# Shaping a Helical Minibinder for a HicB-like Antitoxin

The surface that the binder covers on its target, a HicB-like antitoxin from Candidatus Dependentiae, comprises one face of a helix, a neighboring strand and the adjoining loops. Nonpolar side chains lie among charged ones here, and a 90-residue minibinder meets them mainly with its second and third helices.

Target sequence: MKNKNLKYYLDLPWTYILQEDIDNKGKKIYILSVNELPGVKTDAYSREEAFEEIKDALRAAIELYIKMGDRIPEPKKMSAKKFKGNITYRTTQERHNQLADEAKKRKIPINKLIDEIIGNALSTSNYHNIKRK

Starting binder: SEREKRIRAALEKMRKEIRKLKEERKKDPKYSEKEKKQLERYGDNAEEAIDKYAKDLSDPEKAAILQGPLYVYAKKAGSDKLGEYFKELR

This is the structural model for those sequences.
């Protein structure tokens, strides 16, 4: 029925969360967990060891999830293209002056005014409605 | 509910078995210091998961989150007895 075997799950783009901390003896420690399965976690005194351990723990969990026929939370595949929200806007002096005057009138930063104008325009189009998270 | 009572009883049996295994593995000279540390961590994770998530096992997503650390420990500790209790979580 389903072709989701051990290899399928091990090859998923799991999100690993690495925390650096200090143990109770003052020694630096690395805590590694799986975002999609937050109870699957380990610690070690090196990043390499922590990753080896967390991958082995994840494999152990998945083997039993599959054996028991339980649903496994899957990581979502992120878009390869990830924008930071920084845009360079180049325009005419006249347009720049218009934006600056309106921003001053509304007592908001010019960047916020631009974002509100663009956001309103995108809300009235189908582009915004087809994007998925 | 009858299902919730069954699951809660199974989780309590698993908690007792986990505690027993933790004491046995801590004292077993066959395991290296690294292996004992790993088993203690995974056992602690399993107990924590029972404490935090047991009350809402009707939600399949929360049940899956709880099962992860239990499955890690059962596999790492090599416990067939702990594995038998997983069937009762259904």
């Amino acid at each position: 029925m389903k072709n989701k075997n051990l290899k399928y799950y091990l090859d998923l783009p799991w999100t690993y969360i690495l925390q650096e901390d200090i143990d109770n003896k003052g020694k630096k420690i690395y805590i590694l967990s799986v975002n999609e399965l937050p109870g699957v976690k380990t610690d070690a005194y090196s990043r390499e060891e922590a990753f080896e351990e967390i991958k082995d723990a994840l494999r152990a969990a998945i083997e039993l999830y599959i054996k028991m026929g339980d649903r496994i939370p899957e990581p979502k595949k992120m878009s390869a293209k990830k924008f930071k929200g920084n845009i360079t806007y180049r325009t005419t002096q006249e347009r720049h002056n218009q934006l600056a005057d309106e921003a001053k009138k509304r007592k908001i930063p010019i960047n916020k005014l631009i974002d509100e104008i663009i956001g309103n325009a995108l809300s009235t189009s189908n582009y915004h409605n087809i994007k998925r998270k | 509910s009858e299902r919730e009572k069954r699951i809660r009883a199974a989780l309590e049996k698993m908690r007792k078995e986990i505690r027993k295994l933790k004491e046995e593995r801590k004292k077993d000279p066959k395991y290296s210091e690294k292996e004992k540390k790993q088993l203690e961590r995974y056992g602690d994770n399993a107990e924590e998961a029972i404490d935090k998530y047991a009350k809402d096992l009707s939600d399949p997503e929360k049940a899956a989150i709880l099962q992860g650390p239990l499955y890690v420990y059962a596999k790492k500790a090599g416990s067939d007895k702990l594995g038998e209790y997983f069937k009762e979580l259904r």

Every structure described here, and every gain or loss in binding, is a computational estimate rather than a measurement. Each design adds mutations to the parent sequence, meaning the best binder up to that point.

## Helix 3 and the charged rim

For binding to the target, the combination of Lys62 to Ala, Ile65 to Glu and Gln67 to Arg is predicted to be beneficial. In helix 3, Arg67 keeps the glutamine's packing against target Tyr65 and adds a salt bridge to target Asp70. Glu65 rests on target Pro38 as the isoleucine did, and position 62 has no steady contact in either form. Backbone hydrogen bonds to target Tyr65 disappear, while binder Lys75 and Lys76 gain packing on the target helix. The new charge pair is a plausible cause, though the mutations are not separated. All three enter the parent sequence.

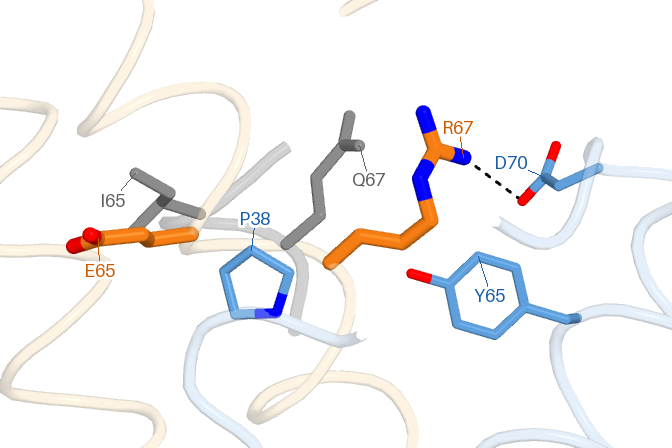
Ile65 to Glu and Gln67 to Arg near target Pro38, Tyr65 and Asp70, with the old binder laid onto the new pose, old side chains gray, new ones orange and target residues blue. Dashes in these pictures mark polar contacts in a single prediction; the discussion ignores those that don't recur across predictions.

It seems that Glu48 to Asp with Tyr71 to Pro, when placed in the parent sequence, is highly unfavorable to predicted binding, and no reliable pose emerges. In the parent, Glu48 of helix 2 pairs with target Lys41, while Tyr71 of helix 3 lies against target Leu64, Tyr65 and Met68 and hydrogen-bonds to Asp70. Proline has neither the broad ring nor the hydroxyl, and it tends to disrupt helices.

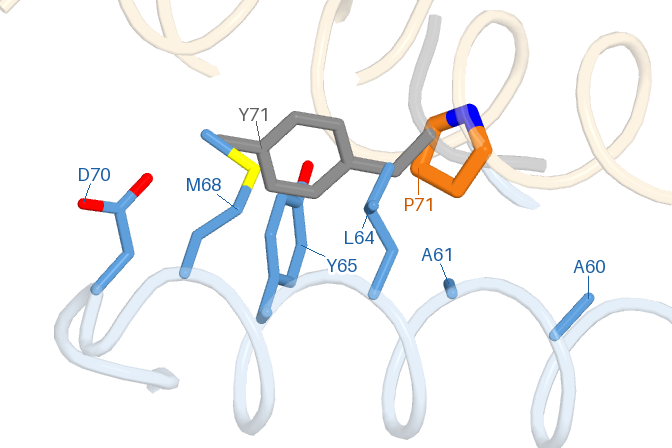
Tyr71 to Pro, with target Leu64, Tyr65, Met68 and Asp70.

In comparison to the parent sequence, the binder carrying Lys37 to Ile, Glu65 to Asp and Tyr71 to Asn shows a large loss of computed affinity. Its placement is uncertain. Lys37 in helix 2 has no lasting target contact to lose, and Asp65 shortens the side chain that meets target Pro38. Asparagine can form hydrogen bonds but is probably too small and polar to cover the patch beneath Tyr71.

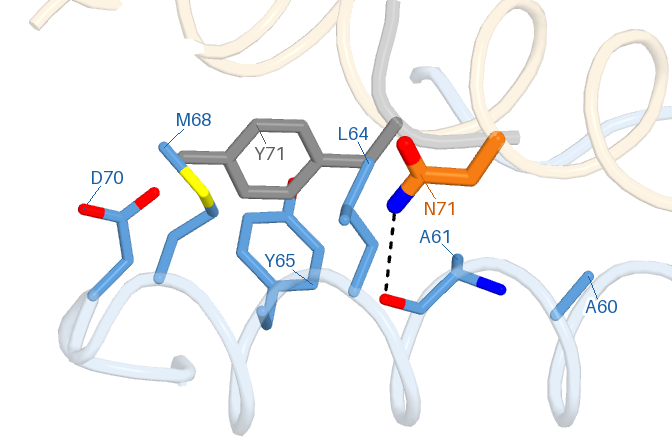
Tyr71 to Asn, with target Leu64, Tyr65, Met68 and Asp70.

Lys76 to Glu and Arg90 to Gly are evaluated together, and the result is a looser binder in the model. Position 76 in helix 3 still touches target Ala60, but an acid now replaces the lysine that paired with target Asp56. At the binder's terminus, glycine gives up the arginine's salt bridge to target Asp70. Both mutations remove positive charge facing an acid, so either may contribute, and neither is kept.

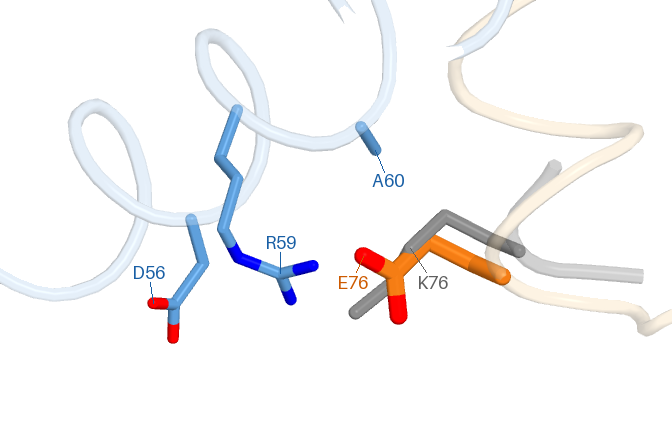
Lys76 to Glu, with target Asp56, Arg59 and Ala60.

## The edges of the site

For binding to the target, Glu48 to Gln with Leu89 to Ile is computed to be beneficial. Gln48 loses the salt bridge to target Lys41 and only grazes that residue, while position 89 in helix 4 has no steady target contact before or after. The contacts do not explain the gain, but they suggest that this salt bridge is dispensable. Both mutations are carried forward.

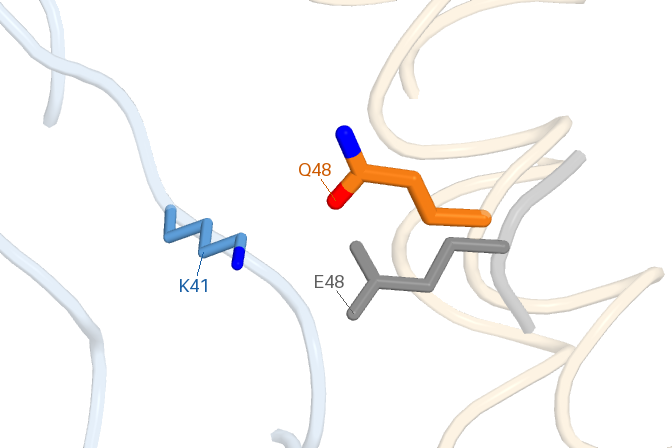
Glu48 to Gln, with target Lys41.

It seems that Ala64 to Val is unfavorable to modelled binding. The alanine in helix 3 just brushes target Pro38, and valine makes no steady contact. So small a change in contact explains little, although valine's branched side chain suits a helix less well. The parent retains alanine.

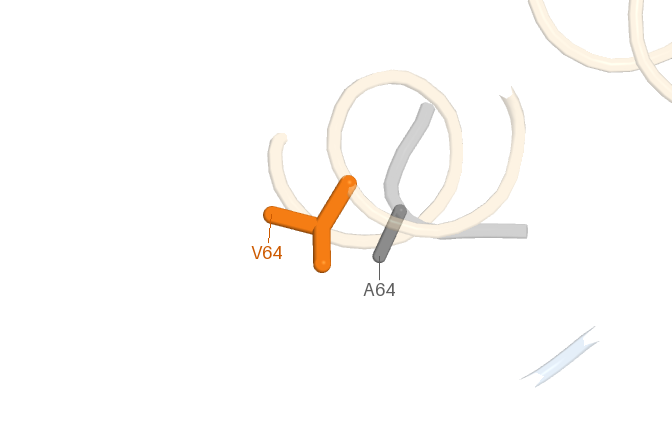
Ala64 to Val, with no target residue near enough to be drawn.

## Around target Tyr65 and Asp70

In comparison to the parent sequence, the binder carrying Gln38 to Asn and Tyr71 to Met shows a steep drop in predicted affinity and cannot be positioned with confidence. Gln38 in helix 2 has only a glancing contact with target Glu53, which makes position 71 the likelier cause. Methionine is nonpolar, but it lacks tyrosine's flat ring and the hydroxyl that reaches target Asp70.

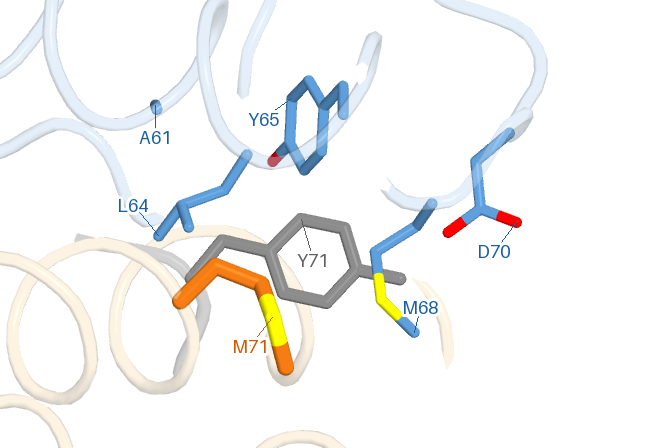
Tyr71 to Met, with target Leu64, Tyr65, Met68 and Asp70.

The next design combines Arg67 to Phe, Tyr71 to Leu and Lys75 to Glu, and it is expected to bind far more loosely, with no dependable pose. Phenylalanine and leucine cannot reproduce the parent's polar bonds to target Asp70. Binder Lys75 normally lies across target Ala60 and Leu64 and pairs with Glu63, which a glutamate could repel. The damage cannot be assigned to any one mutation.

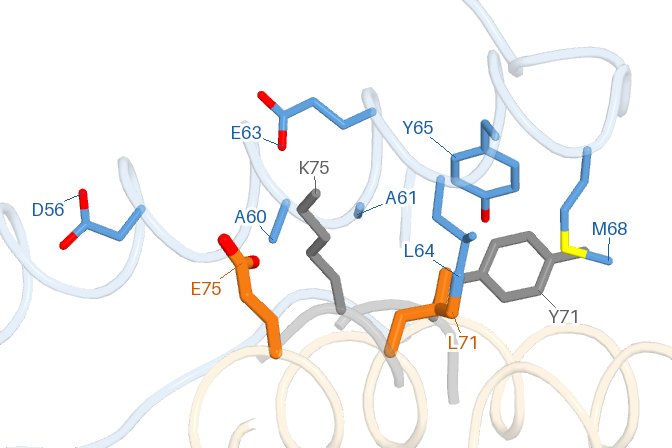
Tyr71 to Leu and Lys75 to Glu, with target Ala60, Glu63, Leu64, Tyr65 and Met68.

For binding to the target, Arg67 to Ile alone is predicted to be detrimental. Isoleucine still packs against target Tyr65 but loses all contact with Asp70, and binder Arg90 loses its hydrogen bond to the backbone of target Met68. This isolated mutation suggests that nonpolar packing is not enough here and that arginine's reach and charge matter. Arg67 stays.

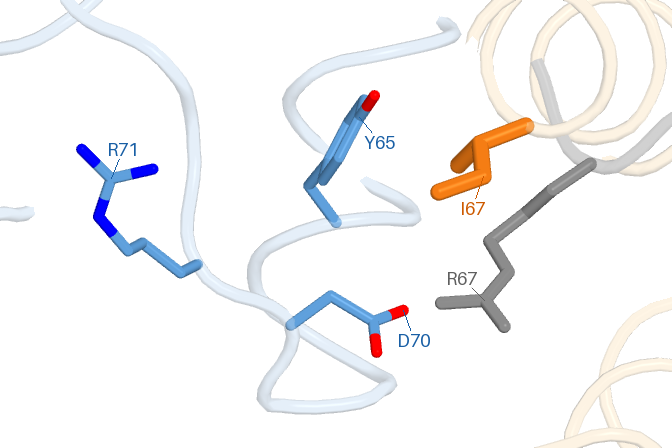
Arg67 to Ile, with target Tyr65, Asp70 and Arg71.

## Along the target strand and helix

It seems that the set of Tyr42 to Arg, Gln48 to Asp and Lys75 to Pro is strongly unfavorable to computed binding. In helix 2, Arg42 gains a salt bridge to target Asp56 and still touches Ala57, but loses the tyrosine's packing on target Thr42 and hydrogen bond to the Glu53 backbone. Asp48 and the unchanged Asn45 lose touch with target Lys41. Pro75 keeps contact with target Ala60 and Leu64 but cannot pair with Glu63, and may distort helix 3. The new salt bridge evidently does not offset these losses.

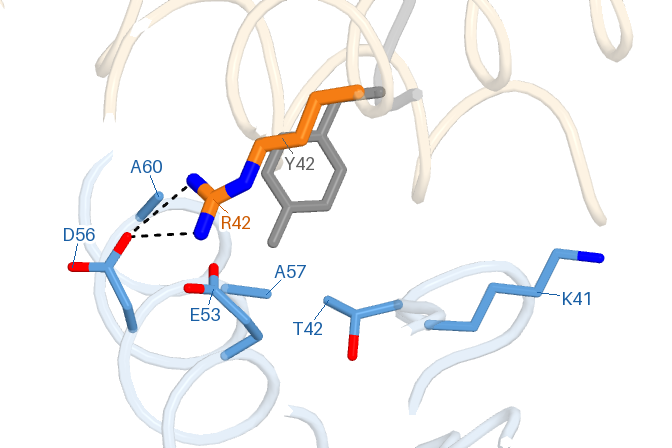
Tyr42 to Arg, with target Thr42, Glu53, Asp56 and Ala57.

In comparison to the parent sequence, the binder carrying Asn45 to Phe shows a gain in predicted affinity. The asparagine in helix 2 touches target Lys41 and hydrogen-bonds to its backbone. Phenylalanine gives up that bond but packs against both Lys41 and Thr42 of the target strand. Even polar residues have nonpolar carbon atoms, and covering them with a ring is probably worth more here than the hydrogen bond. Phe45 joins the parent sequence.

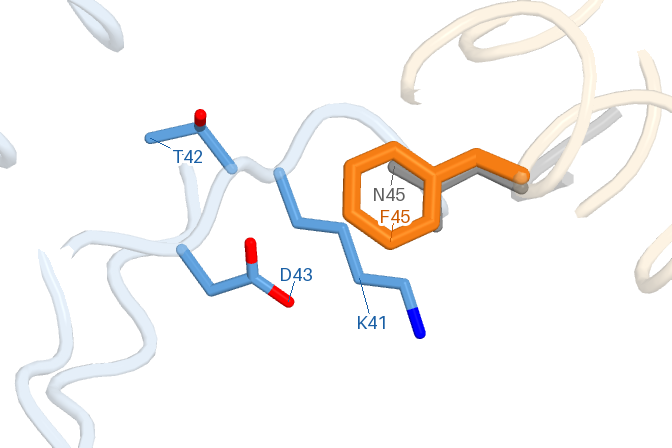
Asn45 to Phe, with target Lys41, Thr42 and Asp43.

Evaluating Val72 to Gln with Lys75 to Ala gives a binder modelled as looser than the parent. Val72 in helix 3 sits among target Val40, Ala57 and Ala61. Glutamine keeps only Ala61 of these, although it adds a hydrogen bond to the backbone of target Lys41. Ala75 retains packing on target Ala60 and Leu64 but loses the salt bridge to Glu63. Either the reduced nonpolar packing or the missing charge could be responsible, and both mutations are dropped.

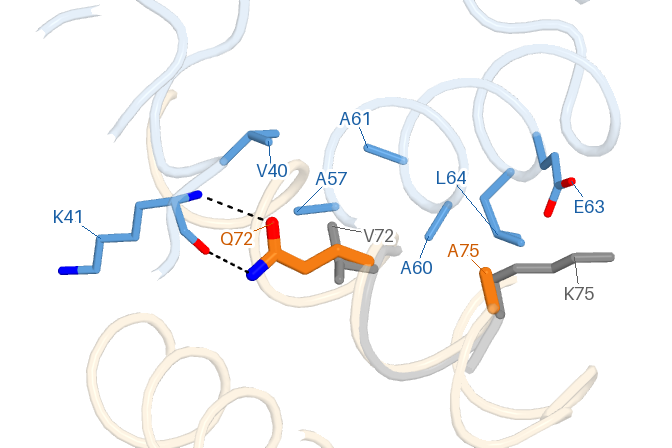
Val72 to Gln and Lys75 to Ala, with target Val40, Lys41, Ala57, Ala61 and Glu63.

## The helix 3 face and the binder's tail

For binding to the target, Glu65 to Lys with Lys75 to Trp is predicted to be severely detrimental. The binder shifts on the surface, leaving Lys65 scarcely in contact with target Pro38. Trp75 meets target Ala60 but loses Leu64 and the salt bridge to Glu63. A rigid, neutral ring may be a poor substitute for lysine here, though the charge reversal at position 65 could also contribute.

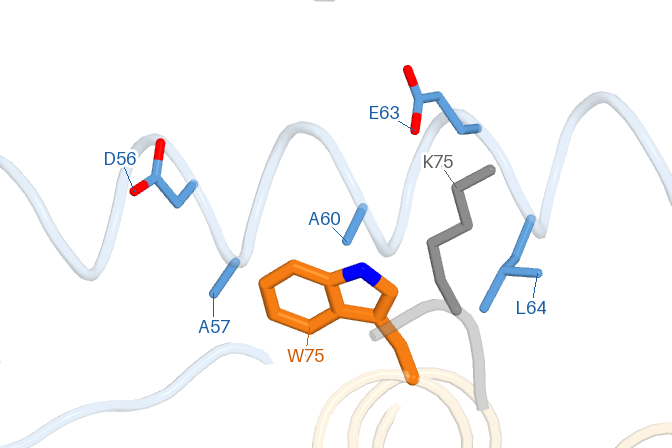
Lys75 to Trp, with target Ala60, Glu63 and Leu64.

It seems that combining Tyr71 to Ile, Lys87 to Met and Arg90 to Asn is very unfavorable to expected binding, and the pose is unresolved. In the parent, Lys87 of helix 4 rests on target Met68, while Arg90 bonds to that residue's backbone and pairs with target Asp70. All three mutations therefore disturb the same corner of the site, with isoleucine again removing the ring and hydroxyl at position 71.

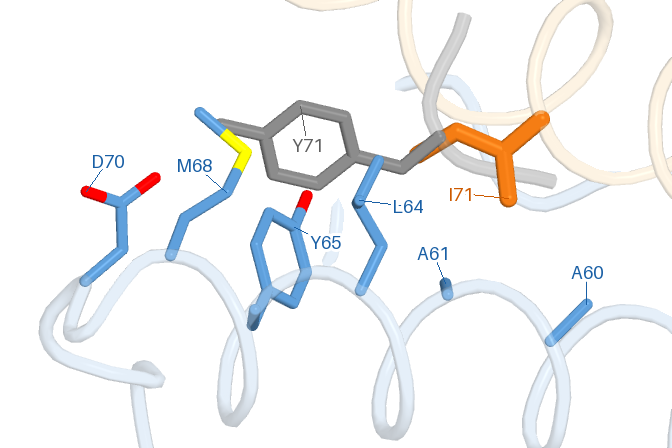
Tyr71 to Ile, with target Leu64, Tyr65, Met68 and Asp70.

In comparison to the parent sequence, the binder carrying Ala64 to Tyr shows a large loss of modelled affinity. Both side chains only skim target Pro38, so the contacts offer no explanation. Since valine also fares worse than alanine, this position may tolerate little bulk.

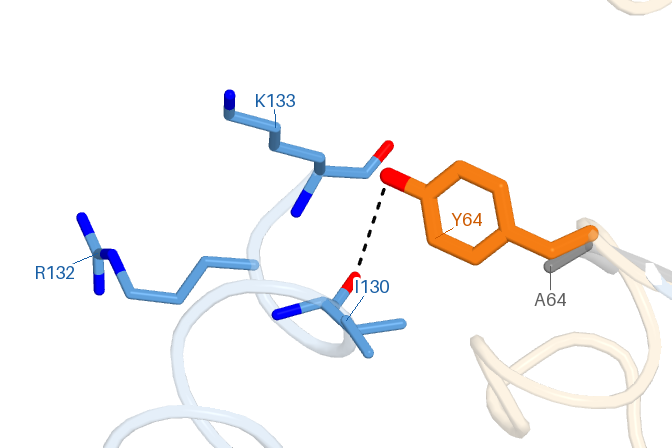
Ala64 to Tyr, with the old binder laid onto the new pose, and target Ile130, Arg132 and Lys133.

Arg67 to His and Val72 to Tyr are evaluated as a pair, and the resulting binder is predicted to be much looser, without a trustworthy pose. Histidine is shorter than arginine and mostly uncharged, making it a weaker partner for target Asp70. Tyrosine may be too large for the space that valine fills among target Val40, Ala57 and Ala61.

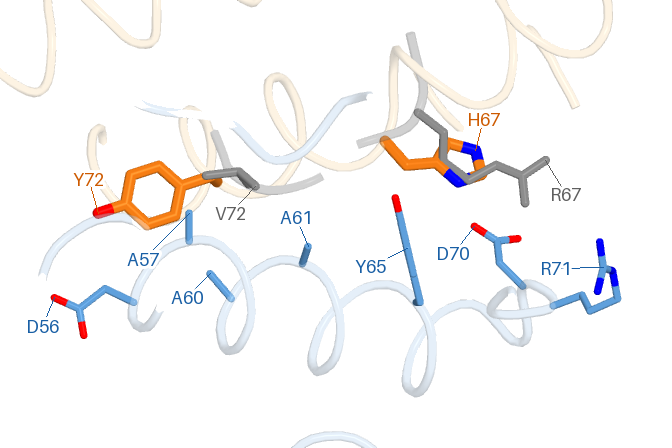
Val72 to Tyr and Arg67 to His, with target Ala57, Ala61, Tyr65 and Asp70.

## The assembled interface

The best design carries Asn45 to Phe, Glu48 to Gln, Lys62 to Ala, Ile65 to Glu, Gln67 to Arg and Leu89 to Ile. It is predicted to bind far better than the starting binder, and its interface is modelled with confidence.

Final binder: SEREKRIRAALEKMRKEIRKLKEERKKDPKYSEKEKKQLERYGDFAEQAIDKYAKDLSDPEAAAELRGPLYVYAKKAGSDKLGEYFKEIR

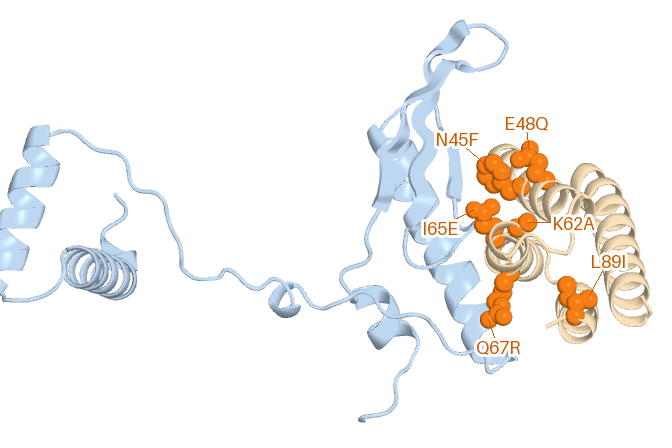
The whole final complex, with the target pale blue, the binder pale orange and the side chains that differ from the start as orange spheres.

The predictions favor a well-packed center. Binder Tyr71 covers target Leu64, Tyr65 and Met68 and hydrogen-bonds to Asp70. Every design that replaces it loses a reliable pose, although each also carries other mutations. Beside it, compact, nonpolar Val72 fits target Val40, Ala57 and Ala61, while aromatic Tyr42 and Phe45 lie against the target strand.

Around this center, the predictions favor long, positive side chains facing the target's acids: binder Arg41 at Asp43, Arg67 and Arg90 at Asp70, and Lys75 at Glu63. Binder Asp80 supplies the opposite charge for target Lys67. Single mutations give the clearest support for Phe45, Arg67 and a small Ala64. The changes to avoid, by these estimates, are replacing Tyr71, enlarging position 64, putting bulky or polar groups at position 72, introducing proline into helix 3 and removing positive charge opposite the target's acidic rim.